Side-chain swaps in a nanobody against a STAS domain protein

The starting design is a 123-residue nanobody that sits against loops and strands of its target, a STAS domain-containing protein from Candidatus Liptonbacteria. Every structure and binding outcome here is computed, with nothing measured.

Target sequence: MEQTTTSELVIQKDEIDGVEVFSAFGDLIISTAKGLLGKAEESILEEKSKIVFNLTLIDFMDKFGIGIVVKTCQEIKKENGKFAIILNPVLSELFKKCRLDDYVKIFVCGEGDDLAEKEKEAVNWVRS

Starting nanobody: QVQLVETGGGLVQAGGSLRLSCVASGGLSGLEIVGWFRQAPGKERDFVAGITIGDGRTYYQDSVKGRFTISRDNAKNTVYLQMNSLKPEDTAVYYCKAQLYWSESSYRAEYVWGRGTLVTVSS

Residues are numbered sequentially along each chain, without an antibody numbering scheme. The nanobody's CDR3 gathers around the target's Ile58, Asp59 and Phe60 and reaches a helix bearing Val90. CDR1 and CDR2 cover the target's Phe25 and Leu57. Each round tests a pair of nanobody swaps against the incumbent, the best design so far.

What does W102E/R108N do in CDR3? Prediction: a large loss. The nanobody's Trp102 lies against the target's Ile58, Asp59, Asn88, Val90 and Leu91, and its Arg108 against Phe60. The variant has no reliable pose. Putting a charge in place of a big ring on this largely hydrophobic patch is a plausible cause, though Asn108 may contribute.

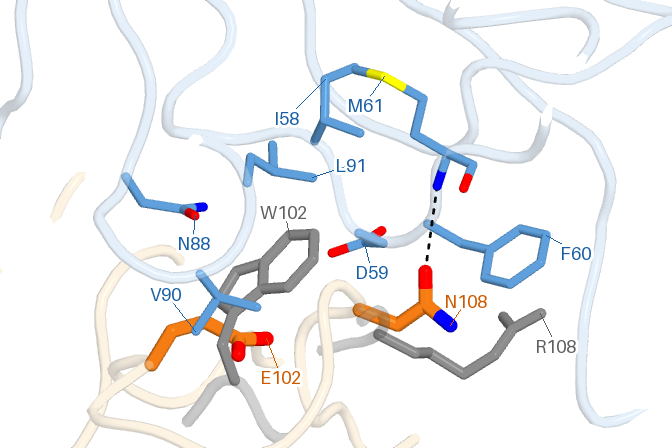
W102E/R108N near the target's Ile58, Asp59, Phe60 and Val90, with old side chains gray, new ones orange and target residues blue. These views use one predicted model apiece and draw its polar contacts as dashes; the description keeps to bonds found in a majority of the models.

How does Q99S/R108M fare? Prediction: binding is weaker. In CDR3, Ser99 keeps glutamine's hydrogen bond to the target's Asp59 but loses the one to the Ile58 backbone, which the nanobody's Trp102 picks up. Met108 still rests on the target's Phe60. Serine's shorter reach or the missing arginine charge could explain the drop.

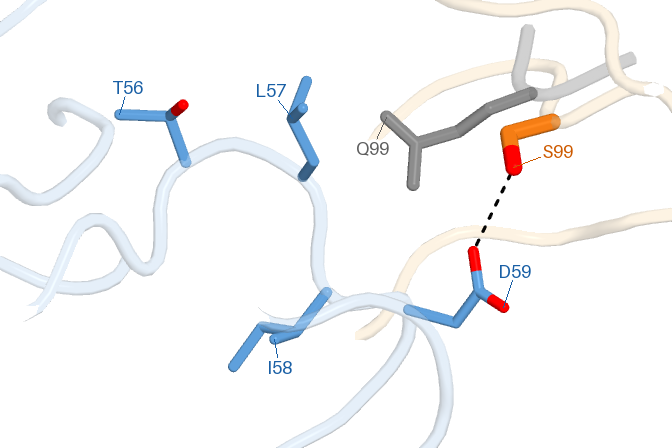
Q99S beside the target's Leu57, Ile58 and Asp59.

What about I33S/R108Y? Prediction: it scores far below the incumbent. No trustworthy pose emerges. Serine probably offers too little to the target's Phe25 and Leu57, which CDR1's Ile33 covers, while a rigid tyrosine may fit poorly where the flexible Arg108 meets the target's Phe60.

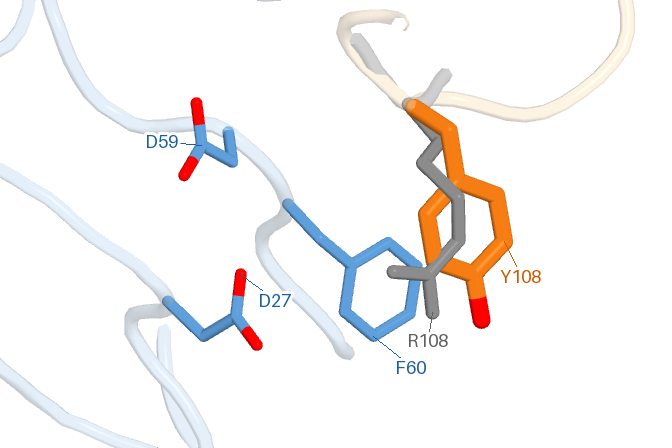
R108Y near the target's Asp27, Asp59 and Phe60.

Where does I33K/D55Y land? Prediction: a loss. Lys33 forms a salt bridge with the target's Asp59 and both touches Leu57 and hydrogen-bonds to its backbone, but gives up Phe25. In CDR2, Tyr55 removes a negative charge near the target's Asp114, leans on that residue and bonds to the Asp113 backbone. The pose shifts, and the nanobody's Tyr111 leaves Asp59. The new polar contacts apparently fail to repay the disturbed packing.

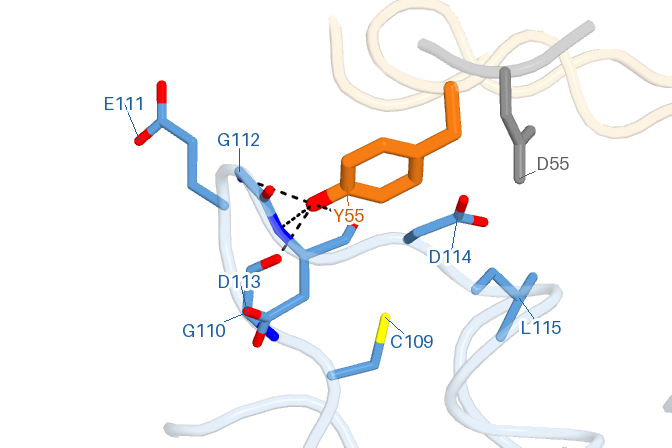
D55Y beside the target's Asp113, Asp114 and Leu115.

What comes of R57S/S103D? Prediction: binding weakens. CDR2's Arg57 forms a salt bridge with the target's Glu119, whereas serine only grazes Leu115 and Ala116. CDR3 position 103 just brushes the target's Val90 either way, so the lost bridge is the likelier cause.

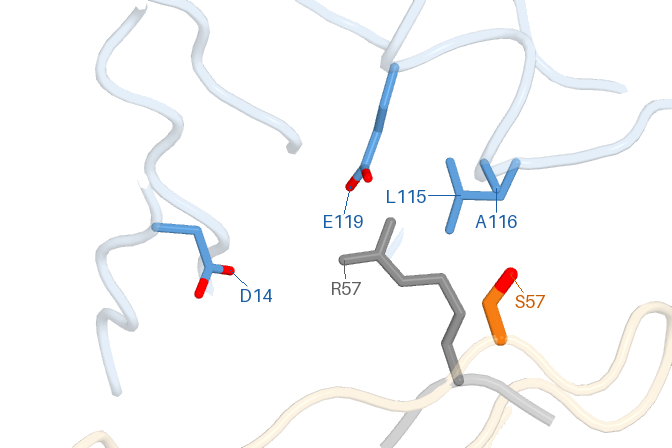
R57S near the target's Leu115, Ala116 and Glu119.

How does K97R/Y107T compare? Prediction: it scores below the incumbent. The nanobody's Arg97 preserves lysine's salt bridge to the target's Asp59. Its Tyr107 lies on the target's Val90 and Leu94 and hydrogen-bonds to the target's own Lys97, but threonine only skims Asp59 and Phe60. Losing those helix contacts may be the cost, even though the nanobody's Thr52 gains contact with Leu57 and its Arg108 pairs with Asp27.

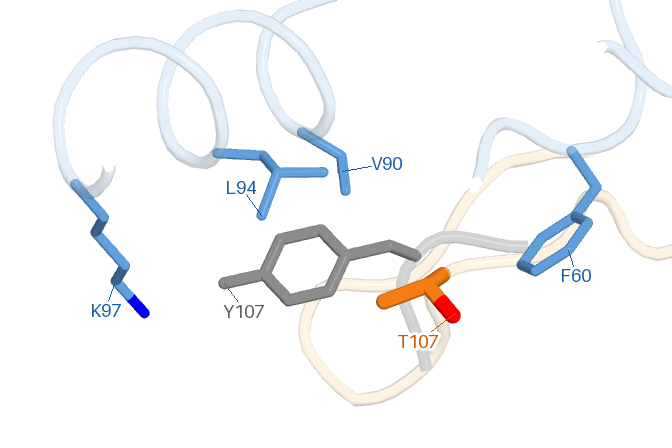
Y107T near the target's Val90, Leu94 and Lys97.

What happens with I33M/R108K? Prediction: no real change. Met33 covers the target's Phe25 and Leu57 as isoleucine does, and Lys108 stays on Phe60. Both swaps conserve the original chemistry. The nanobody's Thr52 settles onto the target's Leu57, while its Tyr111 slips off Asp59.

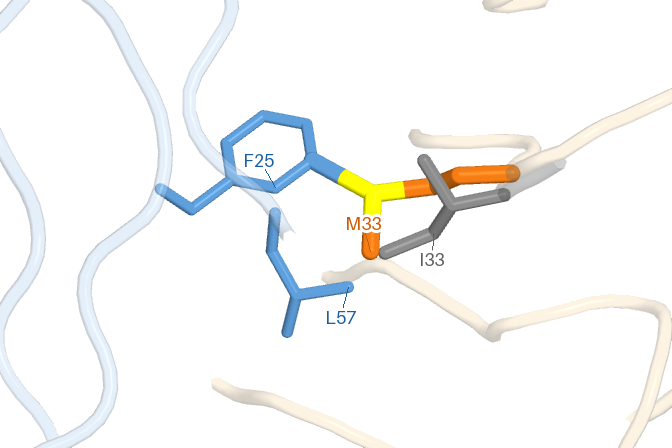
I33M beside the target's Phe25 and Leu57.

And R108Y/A109K? Prediction: binding is much weaker. CDR3's Ala109 sits against the target's Asp59, their backbones hydrogen-bonded, and the variant yields no dependable pose. Lysine may be too bulky there despite its complementary charge. But Tyr108, replacing the arginine on the target's Phe60, also features in the earlier collapse with Ser33, making it a suspect too.

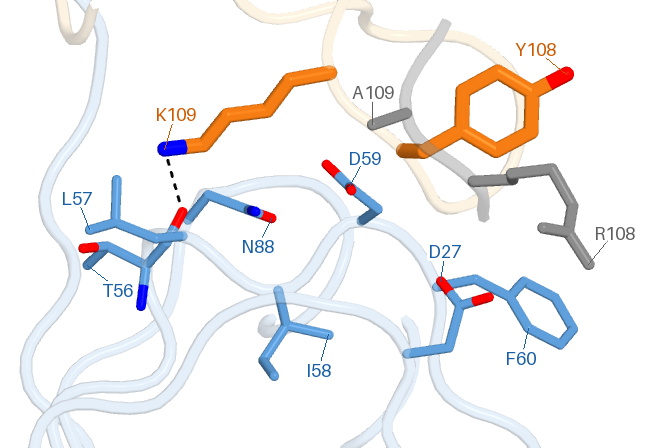
R108Y/A109K near the target's Asp27, Asp59 and Phe60.

What is the effect of T52I/S103M? Prediction: a loss. CDR2's Thr52 only brushes the target's Leu57, while isoleucine lies on Leu115. Met103 trades serine's faint touch on the target's Val90 for no lasting contact. The pose shifts: the nanobody's Tyr59 gains Leu115 but leaves Gln12, and its Ile33 leaves Phe25. The added hydrophobic bulk may pull the nanobody off its seat.

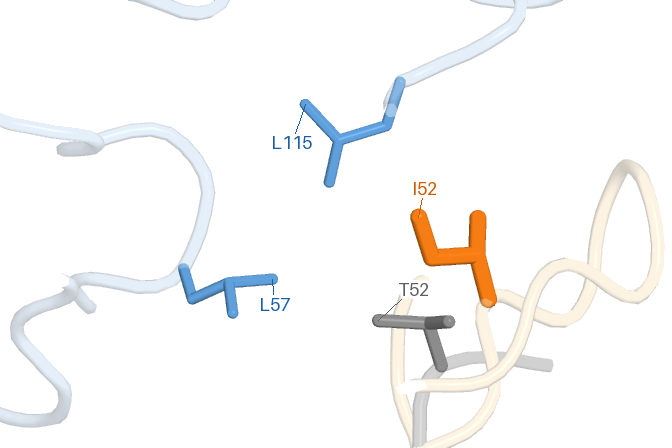
T52I near the target's Leu57 and Leu115.

How does I33F/Y107L do? Prediction: a gain. Phe33 keeps the target's Phe25 and Leu57 covered, now with an aromatic ring. Leu107 gives up tyrosine's helix contacts and merely grazes the target's Phe60 and Val90, so those contacts are evidently dispensable here. Elsewhere, the nanobody's Asp55 meets Leu115, its Tyr59 hydrogen-bonds to Asn54, and its Gln99 bonds to the Leu57 backbone. A better overall seating is plausible, though neither swap can claim sole credit. This becomes the incumbent.

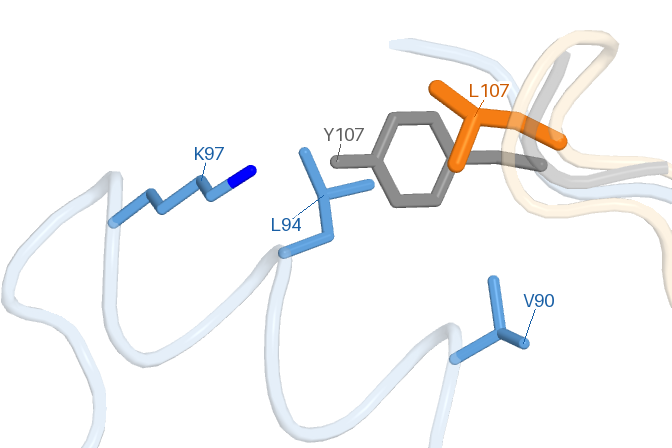
Y107L near the target's Val90, Leu94 and Lys97.

What does D55S/Y111V bring? Prediction: binding is stronger. Ser55 gives up aspartate's packing and backbone hydrogen bond with the target's Leu115, but stays against Asp114 without a like charge. CDR3's Val111 touches the target's Asp59, as tyrosine does. Relief of repulsion may help, although the earlier design with Tyr55 suggests that removing the charge is no guarantee. Both swaps carry forward.

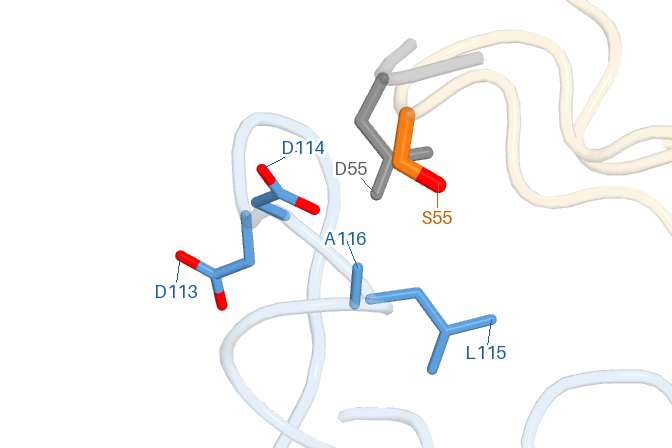
D55S beside the target's Asp114 and Leu115.

Where does E104S/S105D leave things? Prediction: about level with the incumbent. CDR3 position 104 hardly reaches the target's Val90 before or after, and position 105 has no persistent contact. Moving a charge along this fringe seems to matter little, and the incumbent stays.

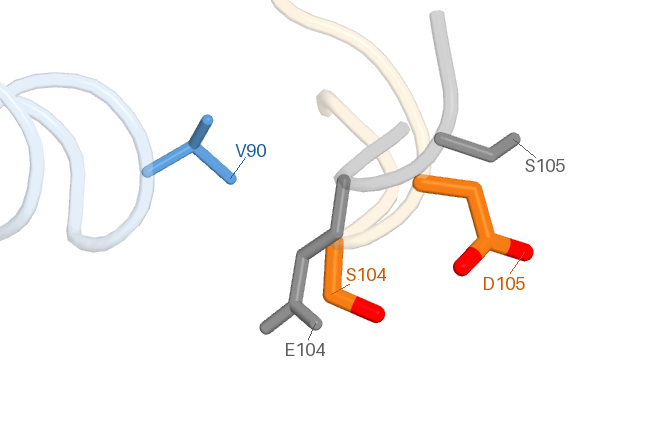
E104S/S105D near the target's Val90.

What follows from Q99Y/S103T? Prediction: a large loss. The nanobody's Gln99 rests on the target's Leu57 and hydrogen-bonds to Asp59 and the backbones of Leu57 and Ile58. Tyrosine loses these bonds and only skims Thr56, Ile58 and Asn88, while Thr103 drifts off Val90. The nanobody's Thr52, Ser55 and Tyr101 also lose contacts, although its Tyr59 and Leu107 gain some. A bulky ring probably cannot replace an amide that fits this loop so closely.

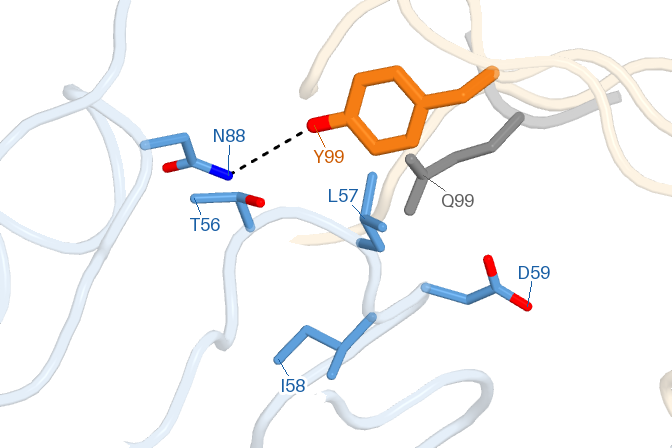
Q99Y near the target's Thr56, Leu57, Ile58 and Asp59.

How does E32N/Y101F turn out? Prediction: it scores above the incumbent. CDR1's Glu32 lies against the target's Leu57, whereas asparagine hydrogen-bonds to the Thr56 backbone. CDR3's Phe101 keeps tyrosine's contact with the target's Glu111. The new bond and the removal of a negative charge near an acidic surface could both help, though the swaps are not tested separately. This is the new incumbent.

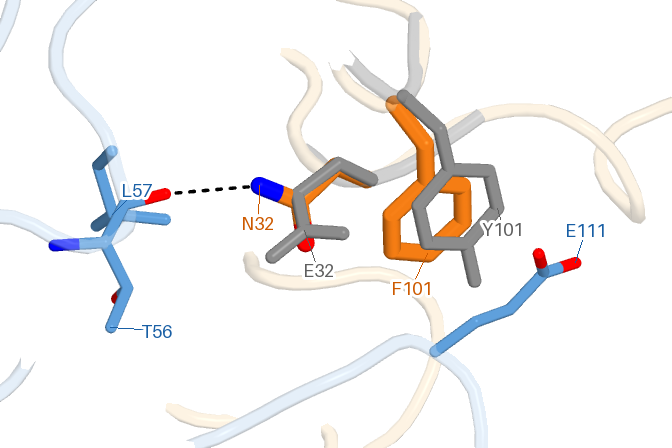
E32N/Y101F near the target's Thr56, Leu57 and Glu111.

What does K97R/E104M do? Prediction: binding is essentially unchanged. The nanobody's Arg97 again keeps the bridge to the target's Asp59, and Met104 makes fuller contact with Val90 than glutamate does, to no evident benefit. Arginine's apparent tolerance here points toward Thr107 in the earlier loss. The incumbent stays.

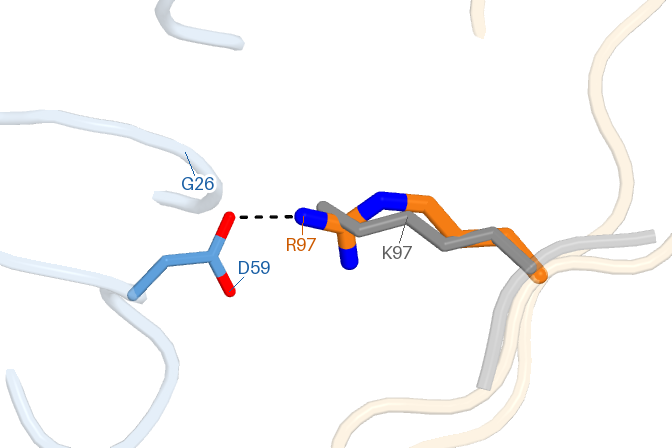
K97R near the target's Gly26 and Asp59.

The best design overall carries E32N/I33F/D55S/Y101F/Y107L/Y111V. It has a confidently modelled interface, and its predicted binding is far stronger than the start's.

Final nanobody: QVQLVETGGGLVQAGGSLRLSCVASGGLSGLNFVGWFRQAPGKERDFVAGITIGSGRTYYQDSVKGRFTISRDNAKNTVYLQMNSLKPEDTAVYYCKAQLFWSESSLRAEVVWGRGTLVTVSS

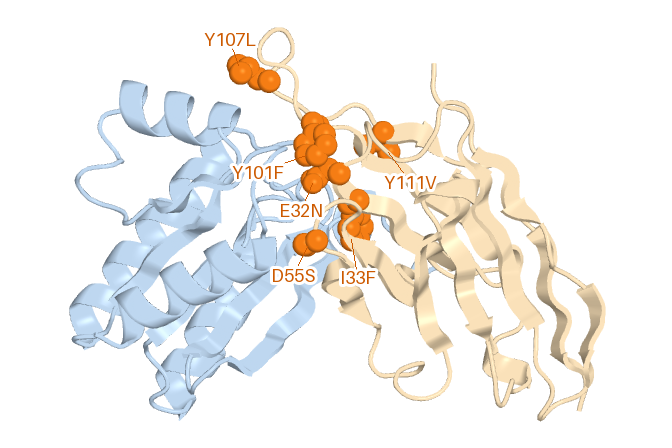
The final complex, with the target pale blue, the nanobody pale orange and side chains that differ from the start as orange spheres.

The predictions favor a binder that grips the target's loop from Thr56 to Phe60. The nanobody's Asn32 and Gln99 offer amides to that loop's backbone, a positive residue at 97 pairs with Asp59, and the small Ala109 lies backbone to backbone with it. Hydrophobic cover surrounds this polar core: the nanobody's Phe33 and Tyr59 on the target's Phe25 and Leu57, and its Trp102 across Ile58, Val90 and Leu91. Arginine or lysine at 108 suits the target's Phe60. At the acidic edge, the models favor a small neutral residue at 55 beside the target's Asp114, and Arg57 bridging to its Asp14 and Glu119.

Since the swaps come in pairs, the cautions are inferences. The predictions argue against serine or lysine at nanobody position 33, added bulk at 52, 55 or 109, losing Arg57, Gln99 or Trp102, and tyrosine at 108. Positions 104 and 105 appear to offer freedom, with little predicted gain.